# Editing a minibinder against a DUF5659 protein

The target was a DUF5659 domain-containing protein from Clostridiaceae, possibly represented here by just one domain. Its binding site spanned one face of a helix and the neighboring strands and loops.

Target sequence: MNEERVVTSPVLAKSLLKKDYKIIDIRPNRHDKRLSVFVFNYKEGIDELIQEYRQKMIEKKESKIEVEL

Starting minibinder, 92 residues: MSRRRRREEEEEEESDEEFERLKKEFIKRFKRVLKRIYPKLKQKDPKKAEELAELMDARAKEIFEIVDTPKDLKEAYEILVQIFKKYAKKLQ

Predicted structure:
């Protein structure tokens, strides 16, 4: 069972910290070792917040594409 | 009323300056930990010691940029120290 949640976005990580989620590790990004990923312990509510952030980023991308067209 | 509002804005700015001062202090504390342990690592494996020091410096920058309370600063410092000691142990 996966007790960890890996977060690659510093903006999302900051948001999670403000809601009292705890970082338990910082690891190298597999694709760019100069960057870090933030590892949070699983706690109720975290998956919903991650999904909300993911959805916001999708909507932001779609909005930018529409303006460019 | 406008006098009271101006004083509250000034107090808020002083708090931000105090937080930035505290952040710099924790960064200095972490660099002191690196300085103390680094010579032992360099003696064993200079290449990996250099890589670890550079990586920990980058990690410190990233985590200290995303915290904005004194409590989170202290926790960030403790996590960085724990991570550094974990990787340093693997080099030995």

Every structure and every change in binding described here was computed, not measured.

The binder met the target mainly through its second and third helices. On helix 2, R59 lay against target I26 and P28, E62 hydrogen-bonded to target S36, I63 touched target I23 and I26, and I66 sat among target P10, A13, K14, L17 and F38. Binder D68, in the following loop, formed a salt bridge with target K18. On helix 3, E75 paired with target K22, while I79 and I83 together covered target I23, D25 and I26.

Each round edited the parent sequence, meaning the best binder so far, and was compared with it.

## Round 1: L55M and I66R

Predicted affinity fell with L55M and I66R, both on helix 2. Binder L55 had only grazed target K33, whereas I66 had occupied the largely nonpolar pocket between the target helix and F38. The variant could not be placed reliably. Arginine probably suited that pocket poorly, especially beside target K14, but the edits were not tested separately.

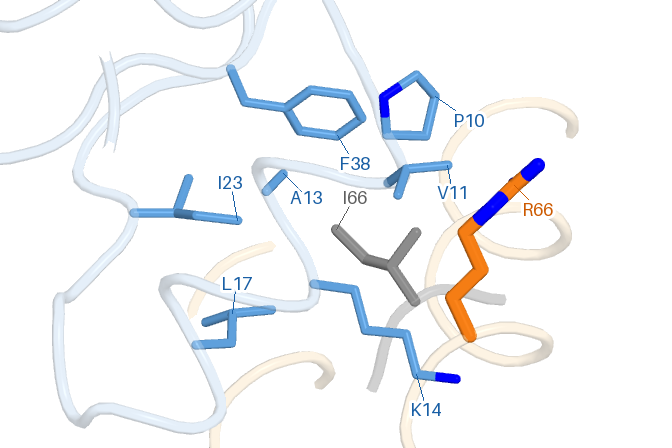
I66R near target P10, A13, K14, L17 and F38, with the old side chain gray, the new one orange and target residues blue. These views use one predicted model apiece and draw its polar contacts as dashes; the text goes by what most predictions agree on, which may be fewer bonds.

## Round 2: R59E and Y87M

R59E on helix 2 and Y87M on helix 3 together sent computed binding down. The arginine had rested on target I26 and P28, and the tyrosine had just brushed P28. Glutamate offered a shorter chain and the opposite charge, but without a dependable model of the complex, neither edit could be singled out.

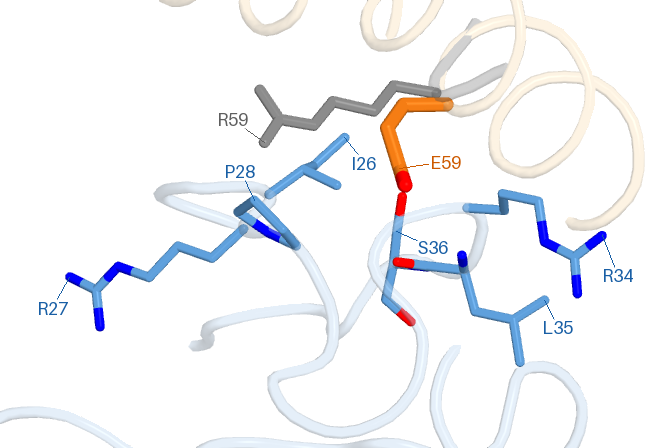
R59E, overlaid on the earlier pose, near target I26, R27, P28 and S36.

## Round 3: I63W and I66Y

With I63W and I66Y, predicted affinity fell. These isoleucines, one helical turn apart, had covered the target surface from I23 and I26 to the pocket beside F38. No convincing arrangement emerged for the variant, perhaps because two bulky rings were hard to fit between the proteins.

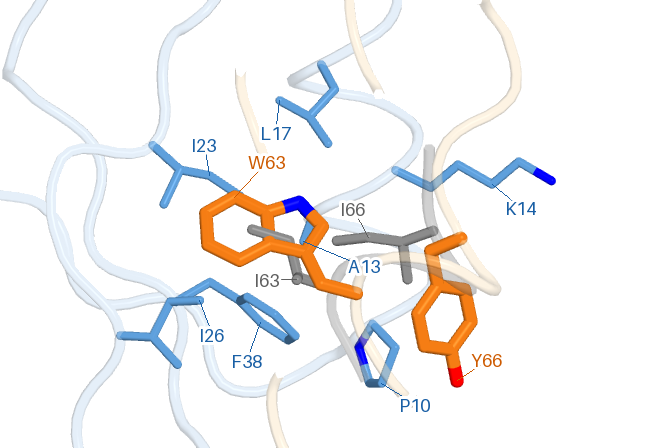
I66Y and I63W, overlaid on the earlier pose, near target L17, I23, I26 and F38.

## Round 4: I63F

I63F left computed binding about level. Phenylalanine touched target I23 and I26 as isoleucine had, and binder K71 no longer lay close to target K22. Position 63 apparently had room for a nonpolar ring, but the ring reached no new partner, and the edit was not kept.

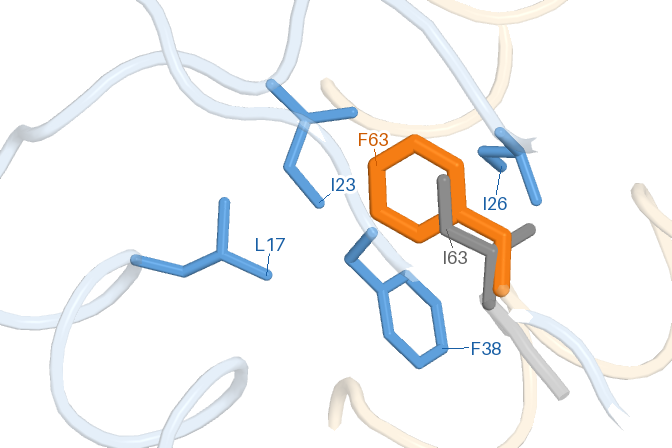
I63F beside target L17, I23, I26 and F38.

## Round 5: I66Q

Predicted affinity fell when I66Q was made alone. Isoleucine had fitted against target P10, A13, K14, L17 and F38, while the glutamine variant had no trustworthy placement. Burying an amide costs it hydrogen bonds to water, and this pocket probably offered little in return.

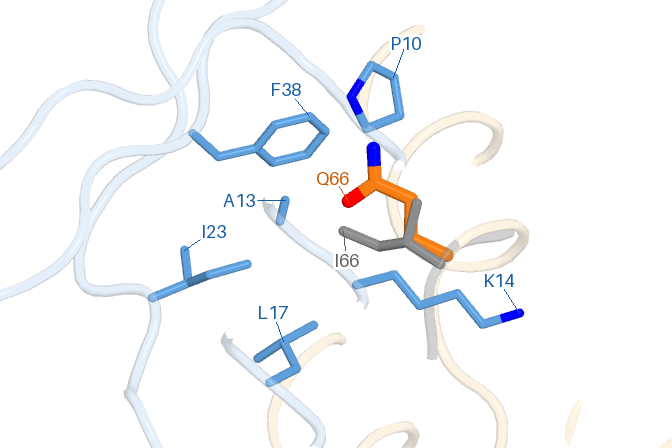
I66Q, overlaid on the earlier pose, among target P10, A13, K14, L17 and F38.

## Round 6: R59Y

Computed binding went up with R59Y. Arginine had contacted target I26 and P28; tyrosine kept I26 and exchanged P28 for R27 and S36. Its flat, uncharged ring may have lain more comfortably across these strands, near the positive target R27, than arginine did in this setting. R59Y entered the parent sequence.

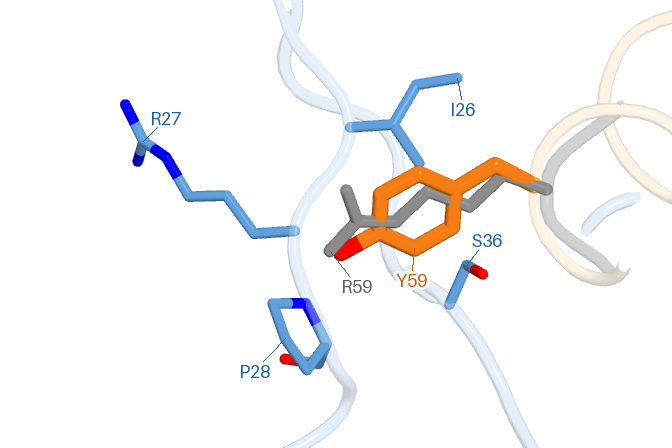
R59Y beside target I26, R27, P28 and S36.

## Round 7: Y59F

Y59F, which removed the tyrosine hydroxyl, lowered predicted affinity. Phenylalanine retained target I26 but lost R27 and S36. Elsewhere, binder I63 lost target I23, I26 and F38, while binder L55, A58 and I79 picked up target P28, L35 and I26, respectively. The hydroxyl may have helped seat the ring, although no hydrogen bond had been seen for it.

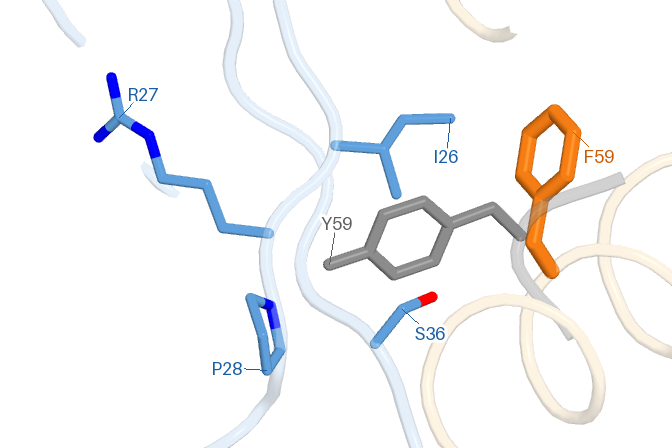
Y59F beside target I26, R27, P28 and S36.

## Round 8: I66M and I79Y

The pair I66M and I79Y brought computed binding down steeply. Binder I66 had filled its pocket and I79, on helix 3, had touched target I23; the new contacts could not be established. Flexible methionine or bulky tyrosine, or both, might have spoiled the fit.

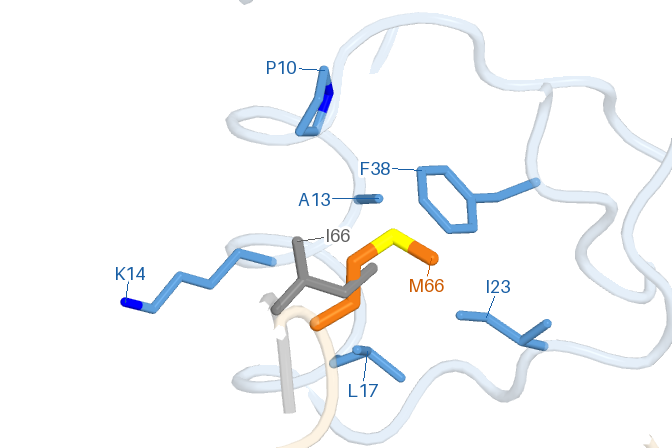
I66M, overlaid on the earlier pose, among target P10, A13, K14, L17 and F38.

## Round 9: E62N

After E62N, predicted affinity fell sharply. Glutamate had reached from helix 2 to hydrogen-bond with both the backbone and side chain of target S36, also leaning on target F38. The variant's position on the target was uncertain. In this parent sequence, with tyrosine at 59, the shorter, neutral asparagine probably could not maintain that attachment.

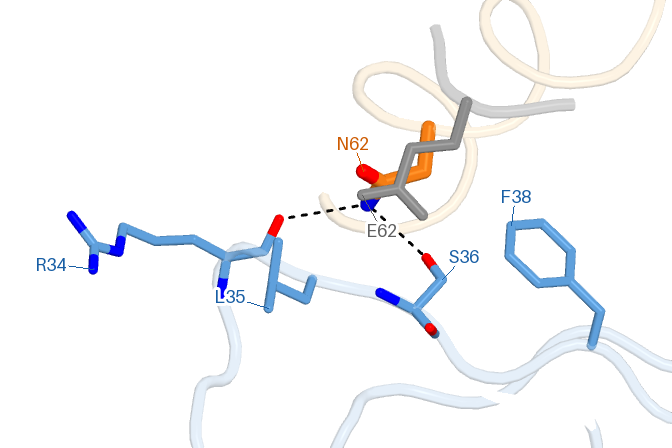
E62N near target R34, L35, S36 and F38.

## Round 10: K71E

Computed binding went down with K71E on helix 3. The lysine had sat near target K22, so reversing its charge might have been expected to turn repulsion into attraction. Yet no reliable complex was obtained, and the contacts did not explain the loss.

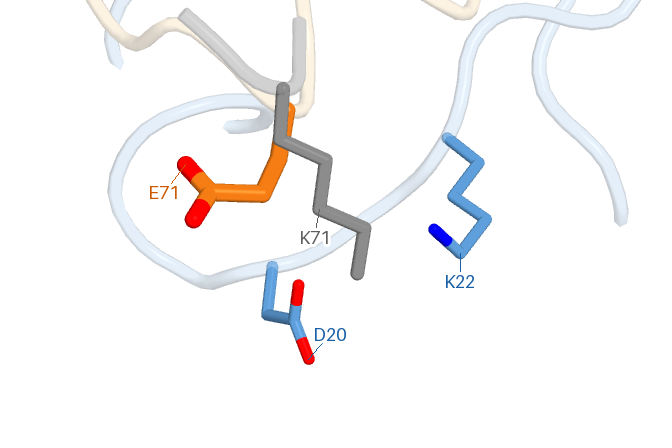
K71E, overlaid on the earlier pose, near target D20 and K22.

## Round 11: E62G and I66T

E62G combined with I66T produced a large fall in predicted affinity. Glycine removed the side chain that had bonded to target S36 and may have loosened helix 2. Threonine kept isoleucine's branching but offered the pocket a smaller, more polar surface. The binding arrangement was unresolved, as was each edit's share of the loss.

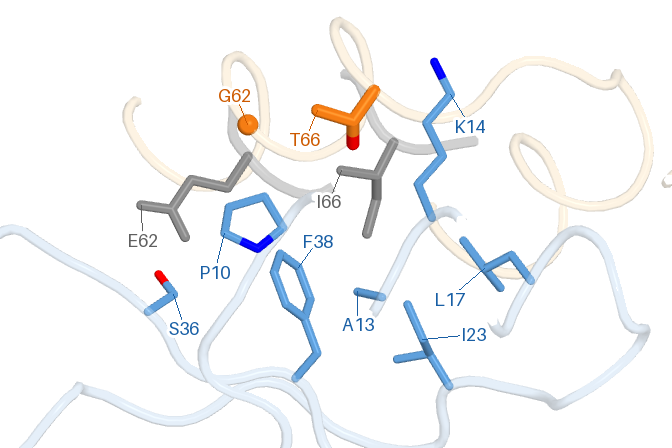
I66T and E62G, overlaid on the earlier pose, near target P10, L17, S36 and F38.

## Round 12: I66L and L80W

Computed binding went far down with I66L and L80W. Leucine moved the branch point of the pocket residue, while tryptophan greatly enlarged a helix 3 side chain that had scarcely reached target I26. The variant found no well-defined placement. Either shape change could have been responsible, so leucine at 66 could not be judged alone.

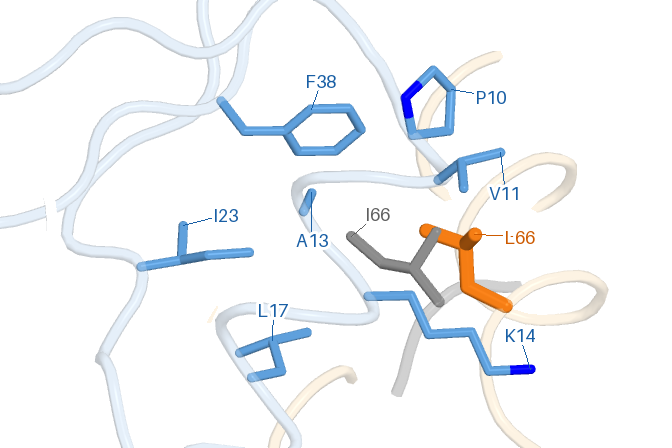
I66L among target P10, A13, K14, L17 and F38.

## Round 13: I66W

On its own, I66W made predicted affinity fall steeply. Isoleucine's contacts with the target helix and F38 gave way to an uncertain complex. Tryptophan supplied ample nonpolar surface, so its size and shape were the likelier difficulty.

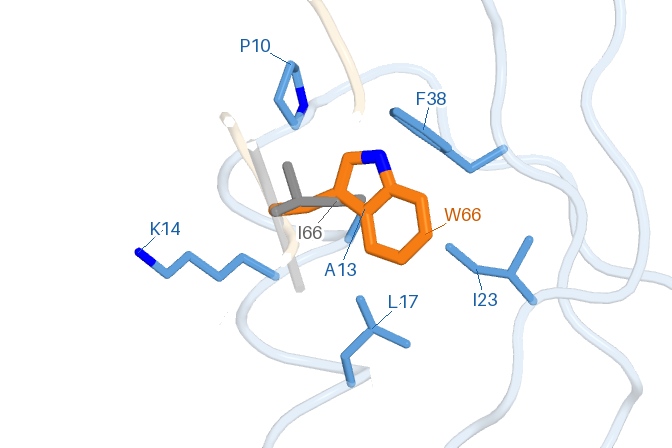
I66W, overlaid on the earlier pose, among target P10, A13, K14, L17 and F38.

## Round 14: I66A

I66A drove computed binding sharply down. Alanine generally favors helices, but its methyl group probably could not span the space between target P10, L17 and F38 as isoleucine had. No dependable placement remained. Taken with I66W, this suggested a pocket sensitive to both underfilling and overfilling.

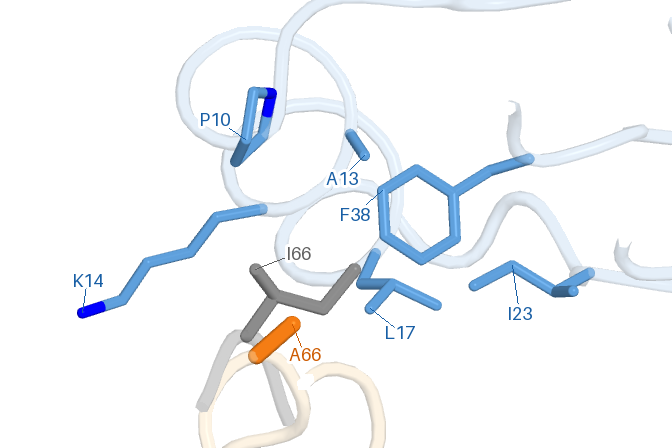
I66A, overlaid on the earlier pose, among target P10, A13, K14, L17 and F38.

## Round 15: I79L

Predicted affinity rose greatly with I79L on helix 3. In the parent sequence, isoleucine had touched only target I23; leucine lay along I23, I24, D25 and I26. The two side chains have the same size, but leucine branches one carbon farther from the backbone, which plausibly brought its methyl groups against the target strand. I79L was carried forward alongside R59Y.

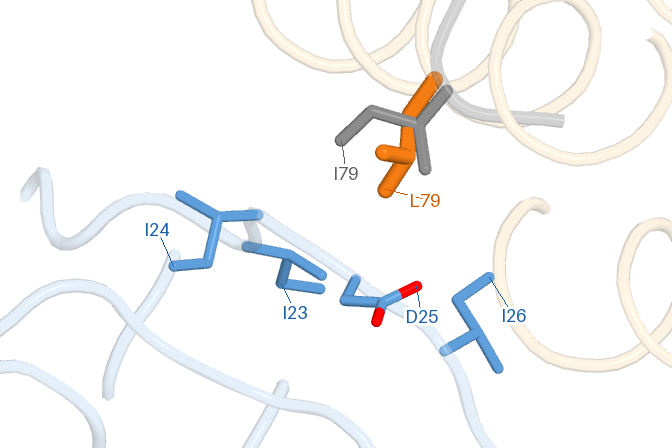
I79L beside target I23, I24, D25 and I26.

## Round 16: Y59R and E62N

Together, Y59R and E62N sent computed binding up. Tyrosine had rested on target I26, R27 and S36. The restored arginine lay along I26, R27 and P28 and hydrogen-bonded to target S36 and the backbone of K33 and L35. Binder N62 still touched and bonded to S36, but gave up glutamate's backbone bond and its contacts with target L35 and F38. Binder L55 and A58 gained target P28 and R34, respectively.

E62N alone had sharply lowered predicted affinity, and the starting arginine had made none of these hydrogen bonds. One reading was that shortening and neutralizing residue 62 freed its neighbor to reach the target loop, although L79 was now present too. Both edits joined the parent sequence.

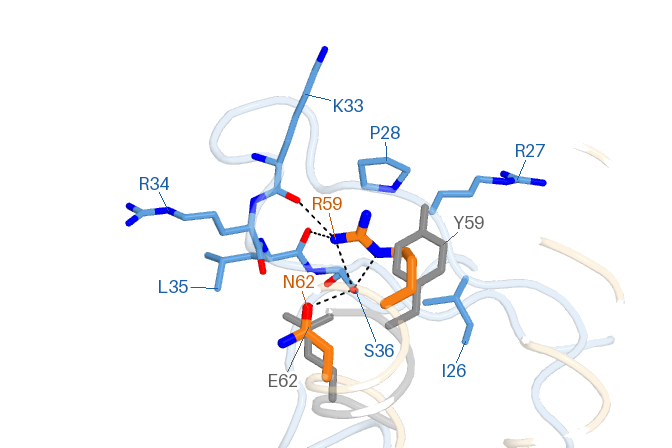
Y59R and E62N near target I26, R27, P28, K33, L35 and S36.

## Round 17: E8L

Predicted affinity was essentially unchanged by E8L. Neither glutamate nor leucine at this helix 1 position made a lasting contact with the target, which probably explained the indifference to charge. The edit was not retained.

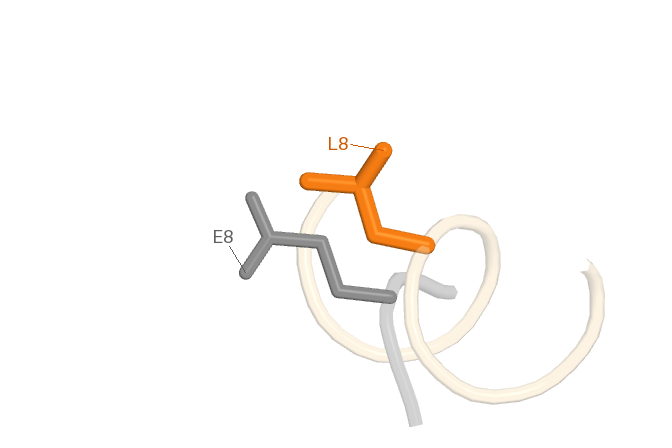
E8L, with no target residue near enough to be drawn.

## Round 18: D72L and I83V

With D72L and I83V on helix 3, computed binding held roughly steady. Leucine settled against target L17, which aspartate had only skimmed, while valine kept just a faint touch on target D25 and I26, where isoleucine had rested on I26. Binder K86 gained a salt bridge to target D25, and binder L55 and R59 added packing against target K33 and S36, respectively. Binder I63, however, lost target I23, I26 and F38. Gains and losses may have cancelled, and neither edit was kept.

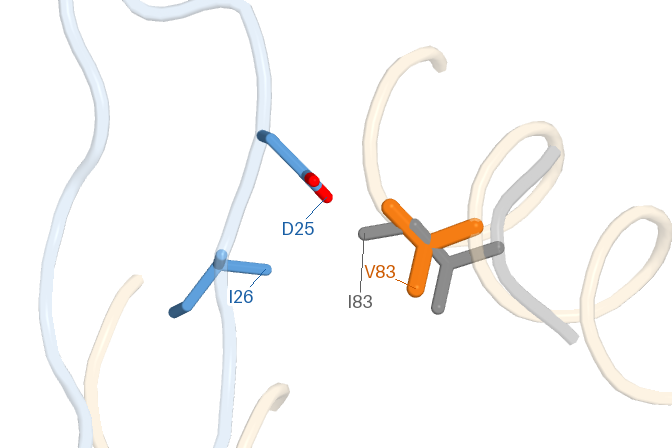
I83V beside target D25 and I26.

## Round 19: L80Y

L80Y caused a steep fall in predicted affinity. Leucine had lightly brushed target I26, whereas tyrosine had no consistent target contact. Binder R59 lost target R27 and binder I63 lost target I23 and F38, although binder N62 and E65 gained target F38 and P10, respectively. The larger ring may have acted indirectly, by disturbing how the binder's helices sat together.

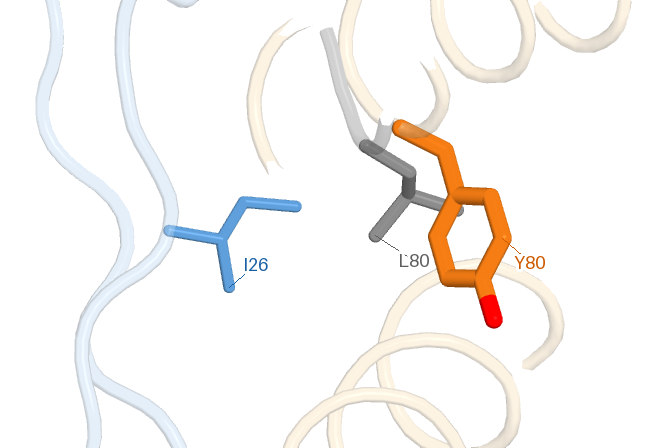
L80Y near target I26.

## The resulting design

The best design was the one from round 16. It differed from the start only by E62N and I79L, since position 59 had returned to arginine. Its predicted affinity was far higher than the starting design's, and its interface was modelled with confidence.

Final sequence: MSRRRRREEEEEEESDEEFERLKKEFIKRFKRVLKRIYPKLKQKDPKKAEELAELMDARAKNIFEIVDTPKDLKEAYELLVQIFKKYAKKLQ

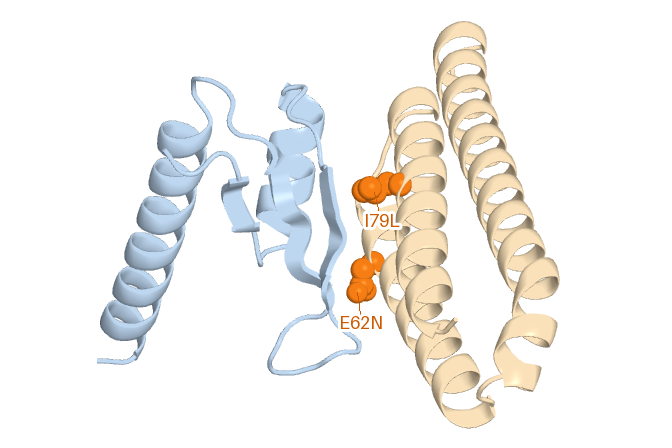
The whole final complex, with the target pale blue, the binder pale orange and side chains that differ from the start as orange spheres.

## What this target wanted from a binder

The predictions favored closely fitted aliphatic side chains: isoleucine at binder position 66, in the pocket of target P10, A13, K14, L17 and F38, and leucine at 79, along target I23 to I26. Between them, position 63 accepted isoleucine or, in the starting design, phenylalanine. Binder I83 added contact with target I26, and binder D68 formed salt bridges with target K14 and K18, though D68 was never varied.

Around target S36, the predictions favored treating binder positions 59 and 62 as a pair. Tyrosine went well with glutamate, but arginine with asparagine gave higher computed binding, with hydrogen bonds reaching the target loop's backbone.

The predictions disfavored glutamine, alanine and tryptophan at 66, and every paired edit that replaced this isoleucine also lowered computed binding. They likewise argued against large aromatic residues at 80, glutamate at 71, phenylalanine in place of tyrosine at 59, and asparagine at 62 beside that tyrosine.